# Editing a nanobody against ribosomal protein bS20

Our target was bS20, a protein of the small ribosomal subunit, from an unclassified Bdellovibrionales bacterium. The site spanned two helices and a nearby loop, a surface rich in lysine and arginine.

Target sequence: MARHKSSVKRAKQTLVKTERNKVKKSLTRNIVKKVRAEISAGSIDKAKELLPMAQSLLAKAAKSSAISKVTASRIVSRLAKHLAK

The starting nanobody, which could not be placed reliably on the target: QVQLQESGGGLVMTGGSLRLSCAVSGRTSSIKAFAWFRQAPGKEREFVSGMGSGYGRTYSADSVKDRFTISRDKTKNTVYLQMNSLKPEDTAVYYCAASVDGDIDGIVYPEFYDYWGQGTQVTVSS

Structure prediction before any mutation:
Amino acid sequence: MARHKSSVKRAKQTLVKTERNKVKKSLTRNIVKKVRAEISAGSIDKAKELLPMAQSLLAKAAKSSAISKVTASRIVSRLAKHLAK
Amino acid sequence: QVQLQESGGGLVMTGGSLRLSCAVSGRTSSIKAFAWFRQAPGKEREFVSGMGSGYGRTYSADSVKDRFTISRDKTKNTVYLQMNSLKPEDTAVYYCAASVDGDIDGIVYPEFYDYWGQGTQVTVSS
Repeated sequence: MARHKSSVKRAKQTLVKTERNKVKKSLTRNIVKKVRAEISAGSIDKAKELLPMAQSLLAKAAKSSAISKVTASRIVSRLAKHLAK
Repeated sequence: QVQLQESGGGLVMTGGSLRLSCAVSGRTSSIKAFAWFRQAPGKEREFVSGMGSGYGRTYSADSVKDRFTISRDKTKNTVYLQMNSLKPEDTAVYYCAASVDGDIDGIVYPEFYDYWGQGTQVTVSS
């Protein structure tokens, strides 16, 4: 068998990074869902309070490559357009 | 411009199976991702399953990942959702969606999609 120790370390590091990205994606998805839910409920002031949190989490996800910067920007822009109605 | 038309919804018993179809027409070469979403009464539209238009890696919500399979037939310009082992909780209007954005990490967000169908009702009775 080839060098198992370095292969195991690389595999373990990949698993840890994958789990952290899953958590970041879940947190980001939940706050965006909350903003969307408040808009749908007509709670525009509450949605405006939550939008900066969604933007911050989307930016953090983009820095860690859990989502691209372009996609994060499009999501924020579309949420903001819904609020400006 | 792209148009999406869902079909194949209906009433099915718990444990049954159903296949939804989404006919894709118009400028289909610009589409880089497809997905199914669903919306039950009083709930937010939620991601069900999605795929890129290229290689066939698929993504599914945890609640359906062992039961639902998204697929595509390029020759028919049709996207499918095979739904097995249906439960009453799967009752919803199902929507087909398409995006010109190829960043699959965004696939779970409704805001990722540029085009939407009108929806097809799926009702699962006990």

Every structure and binding effect here was computed, and none was measured. Numbering runs sequentially along each chain, without an antibody scheme. Each design was built on, and compared with, the best design so far.

## R57F/F112Y

We began with the binder's Arg57 in CDR2 and Phe112 in CDR3, neither with dependable contacts. The binder with R57F/F112Y was a weaker predicted hit. Its pose stayed uncertain, offering no explanation.

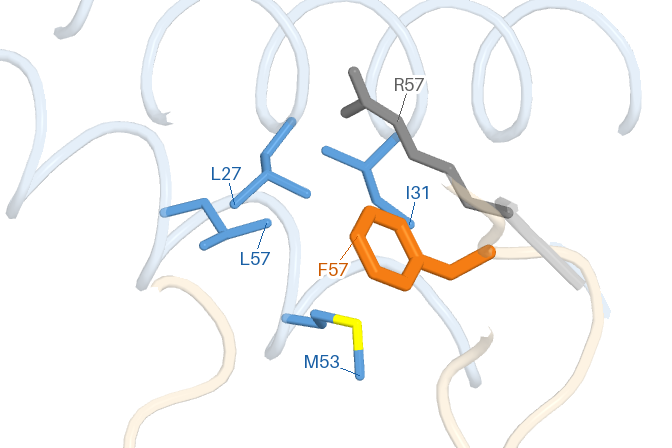
R57F near target Leu27, Ile31, Met53 and Leu57, with the old binder laid onto the new pose (old side chain gray, new orange, target blue). These views use one predicted model apiece and draw its polar contacts as dashes; a bond that most other predictions lack is treated as absent in the text.

## E111D

E111D shortened a CDR3 acid whose partners were unknown. Predicted binding went down. Again, there was no trustworthy pose to interpret.

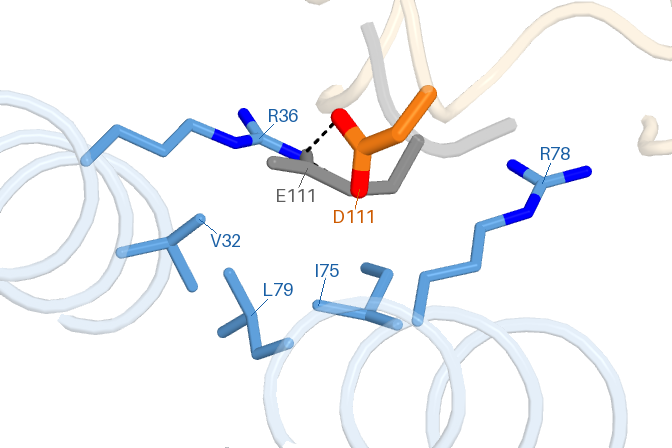
E111D with target Arg36, Ile75 and Arg78.

## Y109I

Y109I traded a CDR3 ring, also without established contacts, for a branched chain. The change seemed to hurt modeled binding, and placement remained unresolved.

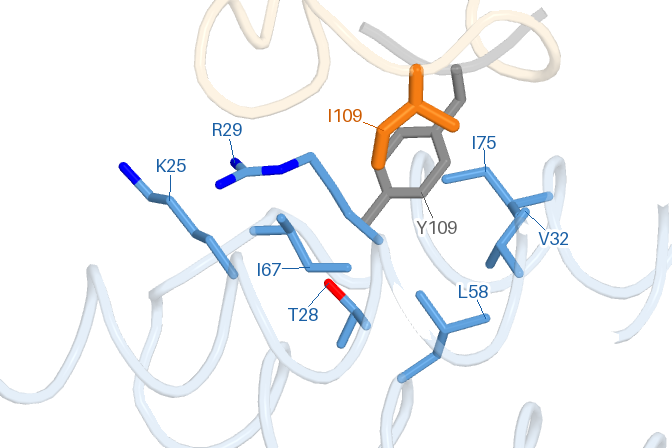
Y109I with target Arg29, Val32 and Ile75.

## D101M/D105F

Two CDR3 aspartates with unknown partners became hydrophobic. With D101M/D105F, the binder was expected to bind less tightly. No convincing pose emerged, so the starting sequence stayed.

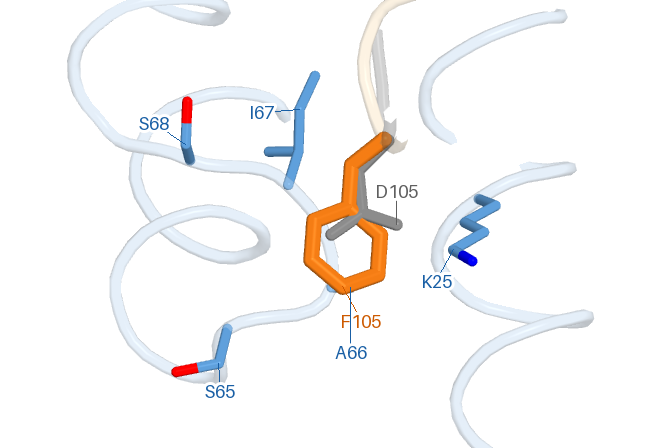
D105F with target Lys25, Ala66 and Ile67.

## F112V

F112V shrank the binder's still unplaced Phe112. Modeling suggested that the binder gained affinity, and we kept the edit. A pose now emerged, with Val112 against target Ile75. A compact hydrophobic side chain probably fitted there more easily than a ring.

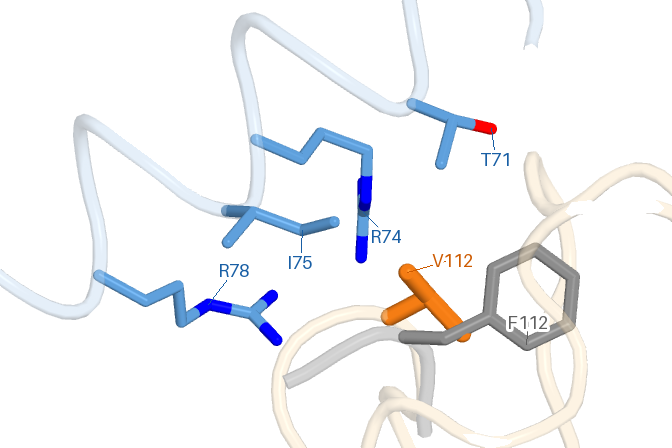
F112V with target Thr71, Arg74 and Ile75.

## G106P

The binder's Gly106, in CDR3, only grazed target Thr71. With G106P, the binder was a far weaker predicted hit, and its pose became unreliable. Proline restricts the backbone, perhaps forbidding a shape this loop needed.

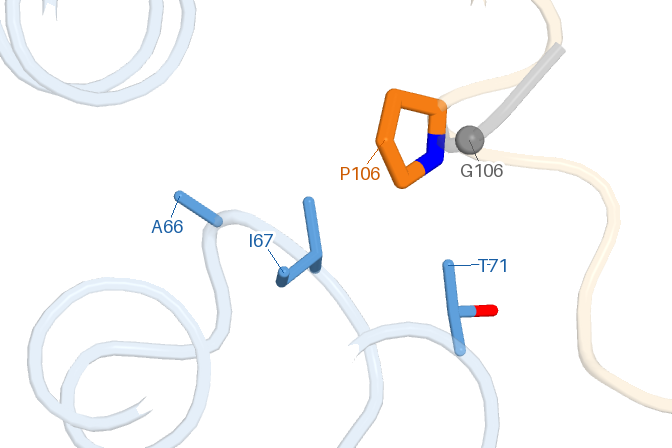
G106P with target Ala66, Ile67 and Thr71.

## Y59W/I107L

Neither Tyr59 in CDR2 nor Ile107 in CDR3 touched the target consistently. When Y59W/I107L was applied, predicted binding went up, and both edits were carried forward.

The new side chains made no lasting contact either. However, binder Asp101 gained a hydrogen bond to target Thr71, and binder Asp103 settled against Ser68 and Thr71, suggesting an indirect effect on the loop.

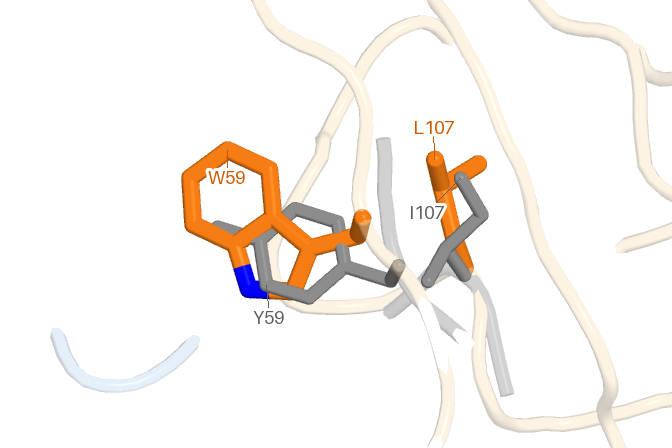
Y59W/I107L, with no target residue close enough to draw.

## V108H/Y109E

Binder Val108 rested on target Arg29. Binder Tyr109 hydrogen-bonded to that arginine's backbone and lay against Arg29, Val32 and Ile75. The V108H/Y109E change seemed to hurt predicted binding badly, leaving no dependable pose. Glutamate may have been a poor match for that hydrophobic patch, though histidine could also have contributed.

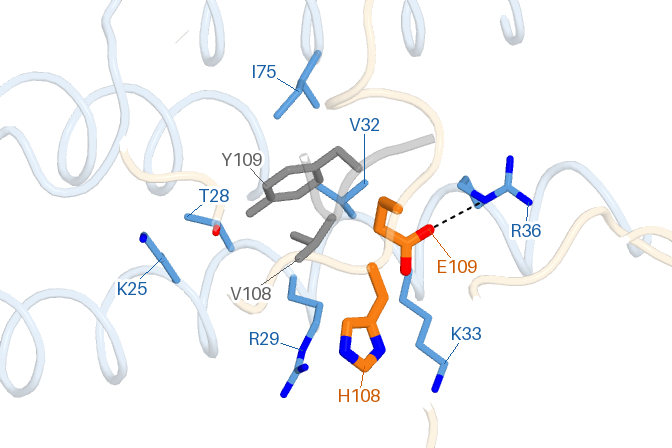
V108H/Y109E with target Arg29, Val32 and Ile75.

## G52L/D101L

Gly52 in CDR2 had no steady partner, while binder Asp101 hydrogen-bonded to target Thr71 and formed a salt bridge with Arg74. With G52L/D101L, the binder was expected to bind more tightly, and this became the best design so far.

Leu101 leaned on target Val70 and Arg74, Leu52 had no consistent contact, and binder Val112 lost its backbone hydrogen bond to Arg74. Nonpolar packing plausibly outweighed the lost polar bonds, but the edits were not separated.

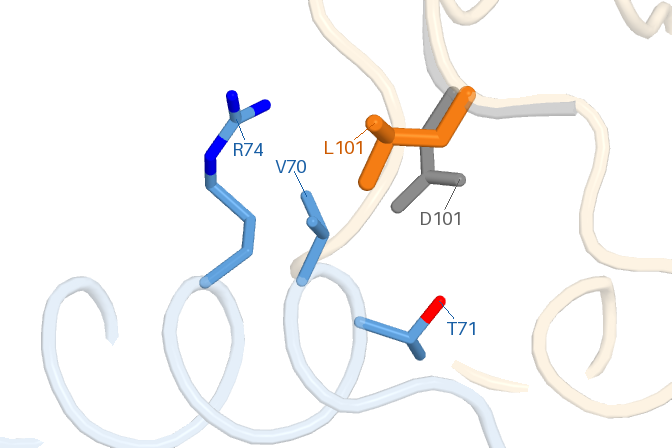
D101L with target Val70, Thr71 and Arg74.

## L101D/V112Y

Binder Leu101 covered target Val70 and Arg74, and binder Val112 met Ile75. Modeling suggested that, upon L101D/V112Y, the binder lost much affinity.

Asp101 regained the Arg74 salt bridge but left Val70, and Tyr112 touched Thr71 instead of Ile75. The binder's framework Glu44 also reached target Ala37. Apparently these gains could not replace the hydrophobic contacts.

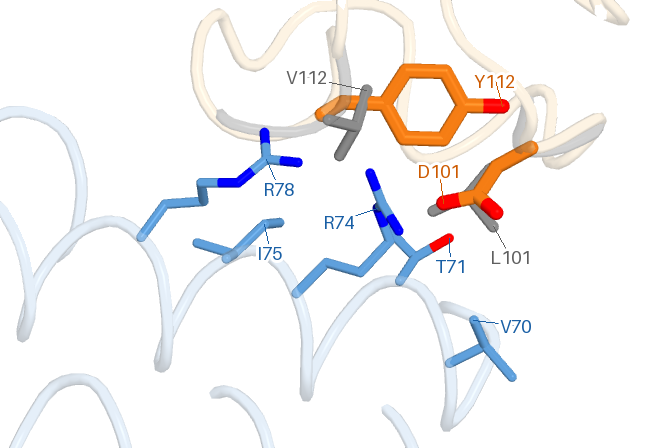
L101D/V112Y with target Val70, Arg74 and Ile75.

## D103N/G106Y

Binder Asp103 hydrogen-bonded to target Ser68, including its backbone, and to Thr71, which binder Gly106 brushed. The binder with D103N/G106Y was a far weaker predicted hit and could not be placed with confidence. Losing the charge, crowding the loop, or both might explain that.

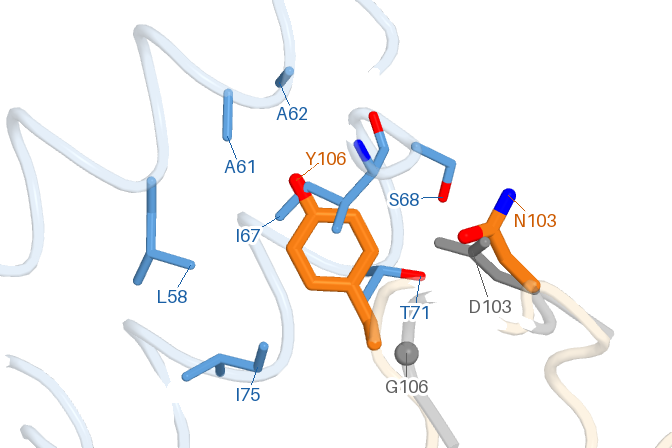
D103N/G106Y laid onto the earlier pose, with target Ile67, Ser68 and Thr71.

## V108Q/Y109W

We returned to binder Val108, on target Arg29, and Tyr109, bonded to Arg29's backbone and touching Val32 and Ile75. With V108Q/Y109W, predicted binding fell sharply.

Gln108 only skimmed Arg29. Trp109 kept the packing and added Thr28, but lacked the hydrogen bond. Binder Asp103, Asp105 and Glu111 lost packing against target Thr71, Lys25 and Leu79, respectively, suggesting that the loop had shifted.

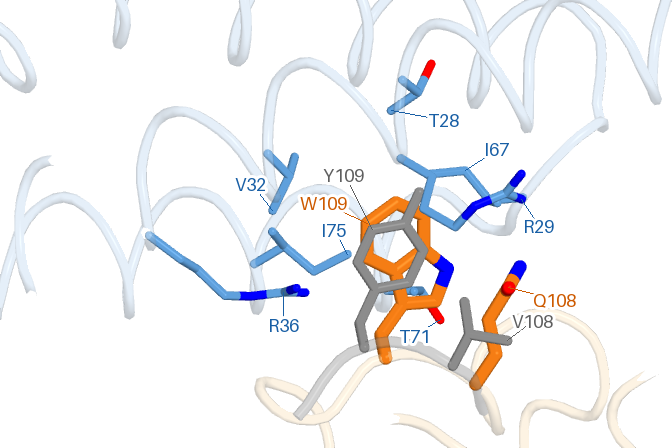
V108Q/Y109W with target Thr28, Arg29, Val32 and Ile75.

## L101S/V112G

L101S/V112G trimmed the binder side chains lying on target Val70, Arg74 and Ile75. The change seemed to hurt modeled binding greatly.

Ser101 barely reached Thr71 and Arg74, while Gly112 offered just a backbone hydrogen bond to Arg74. Binder Glu44 gained contact with Ala37, but Asp103 lost its packing against Thr71. The small residues probably left too much nonpolar surface uncovered.

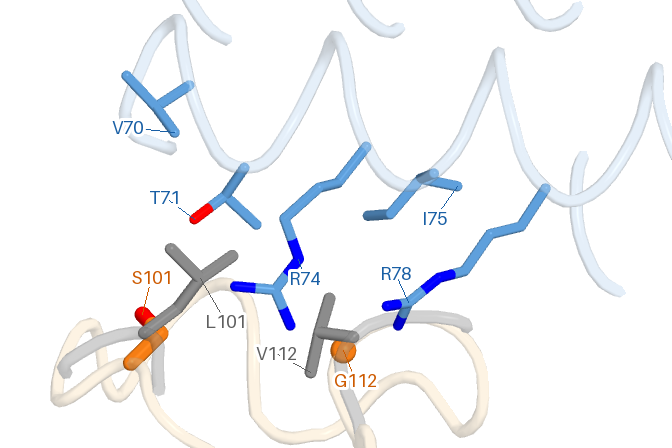
L101S/V112G with target Val70, Arg74 and Ile75.

## W59Y

W59Y restored the original tyrosine in CDR2, where Trp59 had no steady contact. The binder was expected to bind more tightly, so we kept the reversion.

Tyr59 had no stable partner either, although binder Glu44 now met target Ala37. The contacts did not clearly explain the gain, but it hinted that tryptophan had not driven the earlier Y59W/I107L improvement.

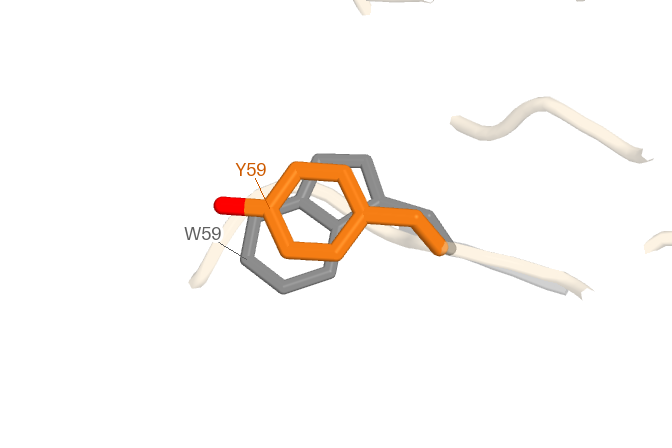
W59Y, with no target residue close enough to draw.

## L101Y

L101Y put a ring where the binder's leucine met target Val70 and Arg74. Modeling suggested that the binder lost affinity.

Tyr101 kept both partners, binder Asp105 reached target Ile67, and Val112 regained its backbone hydrogen bond to Arg74. More contacts did not mean a better design; leucine's shape may simply have fitted better.

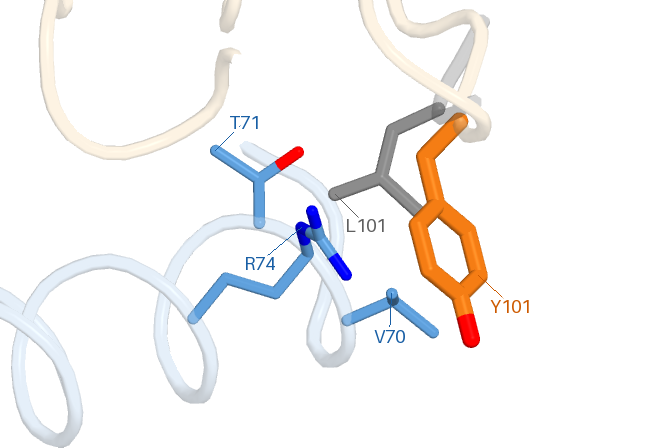
L101Y with target Val70, Thr71 and Arg74.

## D105L

Binder Asp105 lay against target Lys25 and formed a salt bridge with it. The binder with D105L was a far weaker predicted hit.

Leu105 touched Lys25 and Ala66 but could not pair with the charge, and binder Tyr109 lost its hydrogen bond to Arg29. The salt bridge probably helped anchor this stretch of CDR3.

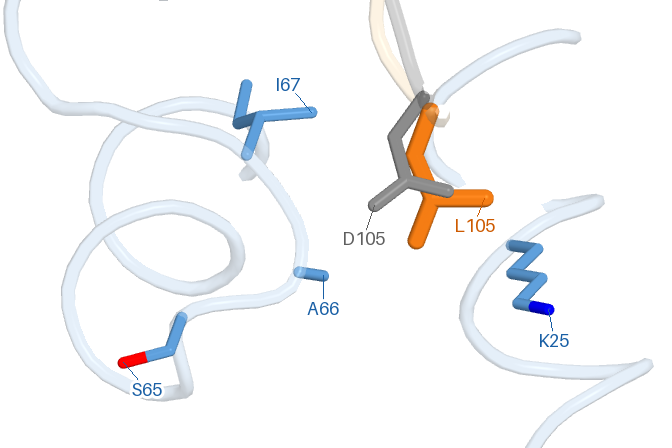
D105L with target Lys25, Ala66 and Ile67.

## Y109W/Y113Q

Binder Tyr109 was bonded to target Arg29's backbone and nestled among Arg29, Val32, Ile67 and Ile75. Binder Tyr113 hydrogen-bonded through its backbone to Arg78. When Y109W/Y113Q was applied, predicted binding dropped steeply.

Gln113 preserved its bond, whereas Trp109 lost the hydrogen bond and exchanged Ile67 for Thr28. Binder Glu44 traded Ala37 for a salt bridge with Arg36, Asp103 lost its bond to Ser68's backbone, and Val108 left Arg29. The larger ring was a likely cause, though it was never tested alone.

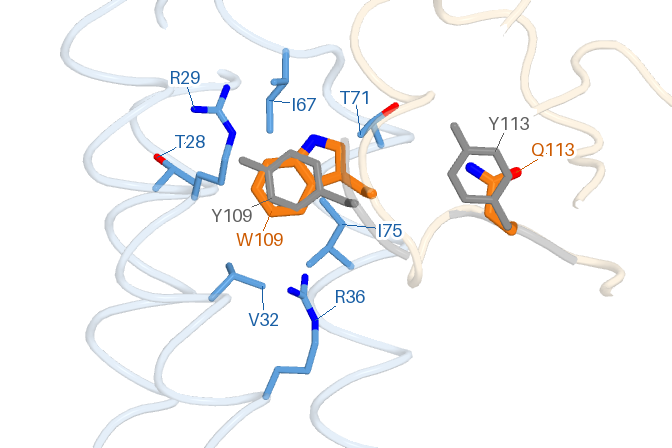
Y109W/Y113Q with target Thr28, Arg29, Val32 and Ile67.

## Y109V

Y109V shrank that same tyrosine, which spanned target Arg29, Val32, Ile67 and Ile75. The change seemed to hurt predicted binding severely. Val109 reached only Ile75, suggesting that the position needed tyrosine's reach, its hydrogen bond, or both.

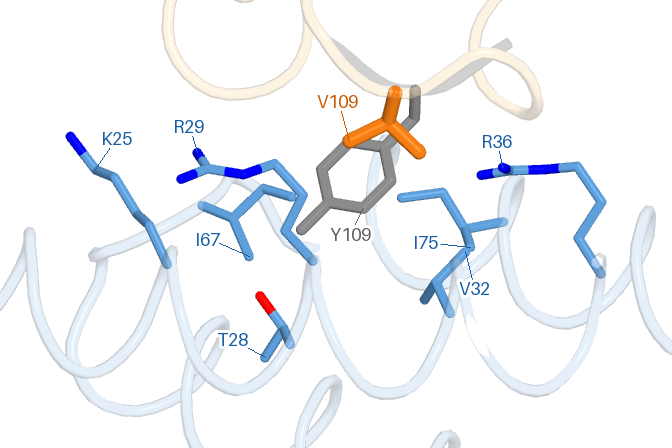
Y109V with target Arg29, Val32, Ile67 and Ile75.

## E111R

Binder Glu111 formed a salt bridge with target Arg36, lay along Ile75, Arg78 and Leu79, and hydrogen-bonded through its backbone to Arg78. With E111R, the binder was expected to bind far less tightly, and no reliable pose remained. Nearby arginines probably repelled the new charge. The earlier, more tentative E111D result hinted that length mattered too.

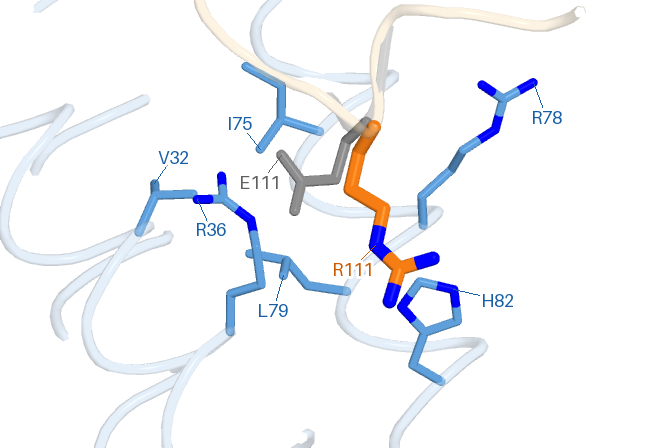
E111R laid onto the earlier pose, with target Arg36, Ile75 and Arg78.

## What this target wants from a binder

The best design overall carried G52L/D101L/I107L/F112V. It had a confidently modeled interface and was predicted to bind far better than the start.

Final sequence: QVQLQESGGGLVMTGGSLRLSCAVSGRTSSIKAFAWFRQAPGKEREFVSGMLSGYGRTYSADSVKDRFTISRDKTKNTVYLQMNSLKPEDTAVYYCAASVLGDIDGLVYPEVYDYWGQGTQVTVSS

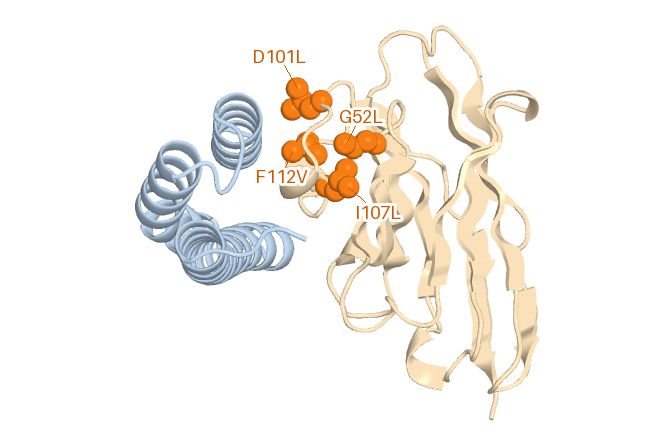
The final complex, with the target pale blue, the binder pale orange and side chains that differ from the start as orange spheres.

CDR3 carried nearly the whole interface. The predictions favored acids at particular binder positions: Asp105 facing target Lys25, Glu111 facing Arg36, and Asp103 hydrogen-bonding to Ser68 and Thr71. Binder Asp114, never edited, paired with Arg74 and Arg78.

Between those polar anchors, they favored well-sized packing residues on the binder: Tyr109 across target Arg29, Val32, Ile67 and Ile75, Val112 on Ile75, and Leu101 on Val70 and Arg74. Binder Val108 and Pro110 rested on Arg29 and Arg36, though neither was edited alone.

The predictions argued against replacing Tyr109 or Gly106, removing the charge at 105, reversing it at 111, and placing rings or very small residues at 101 and 112. Even on this positively charged surface, they favored acids only where they fitted, and hydrophobic side chains of the right size in between.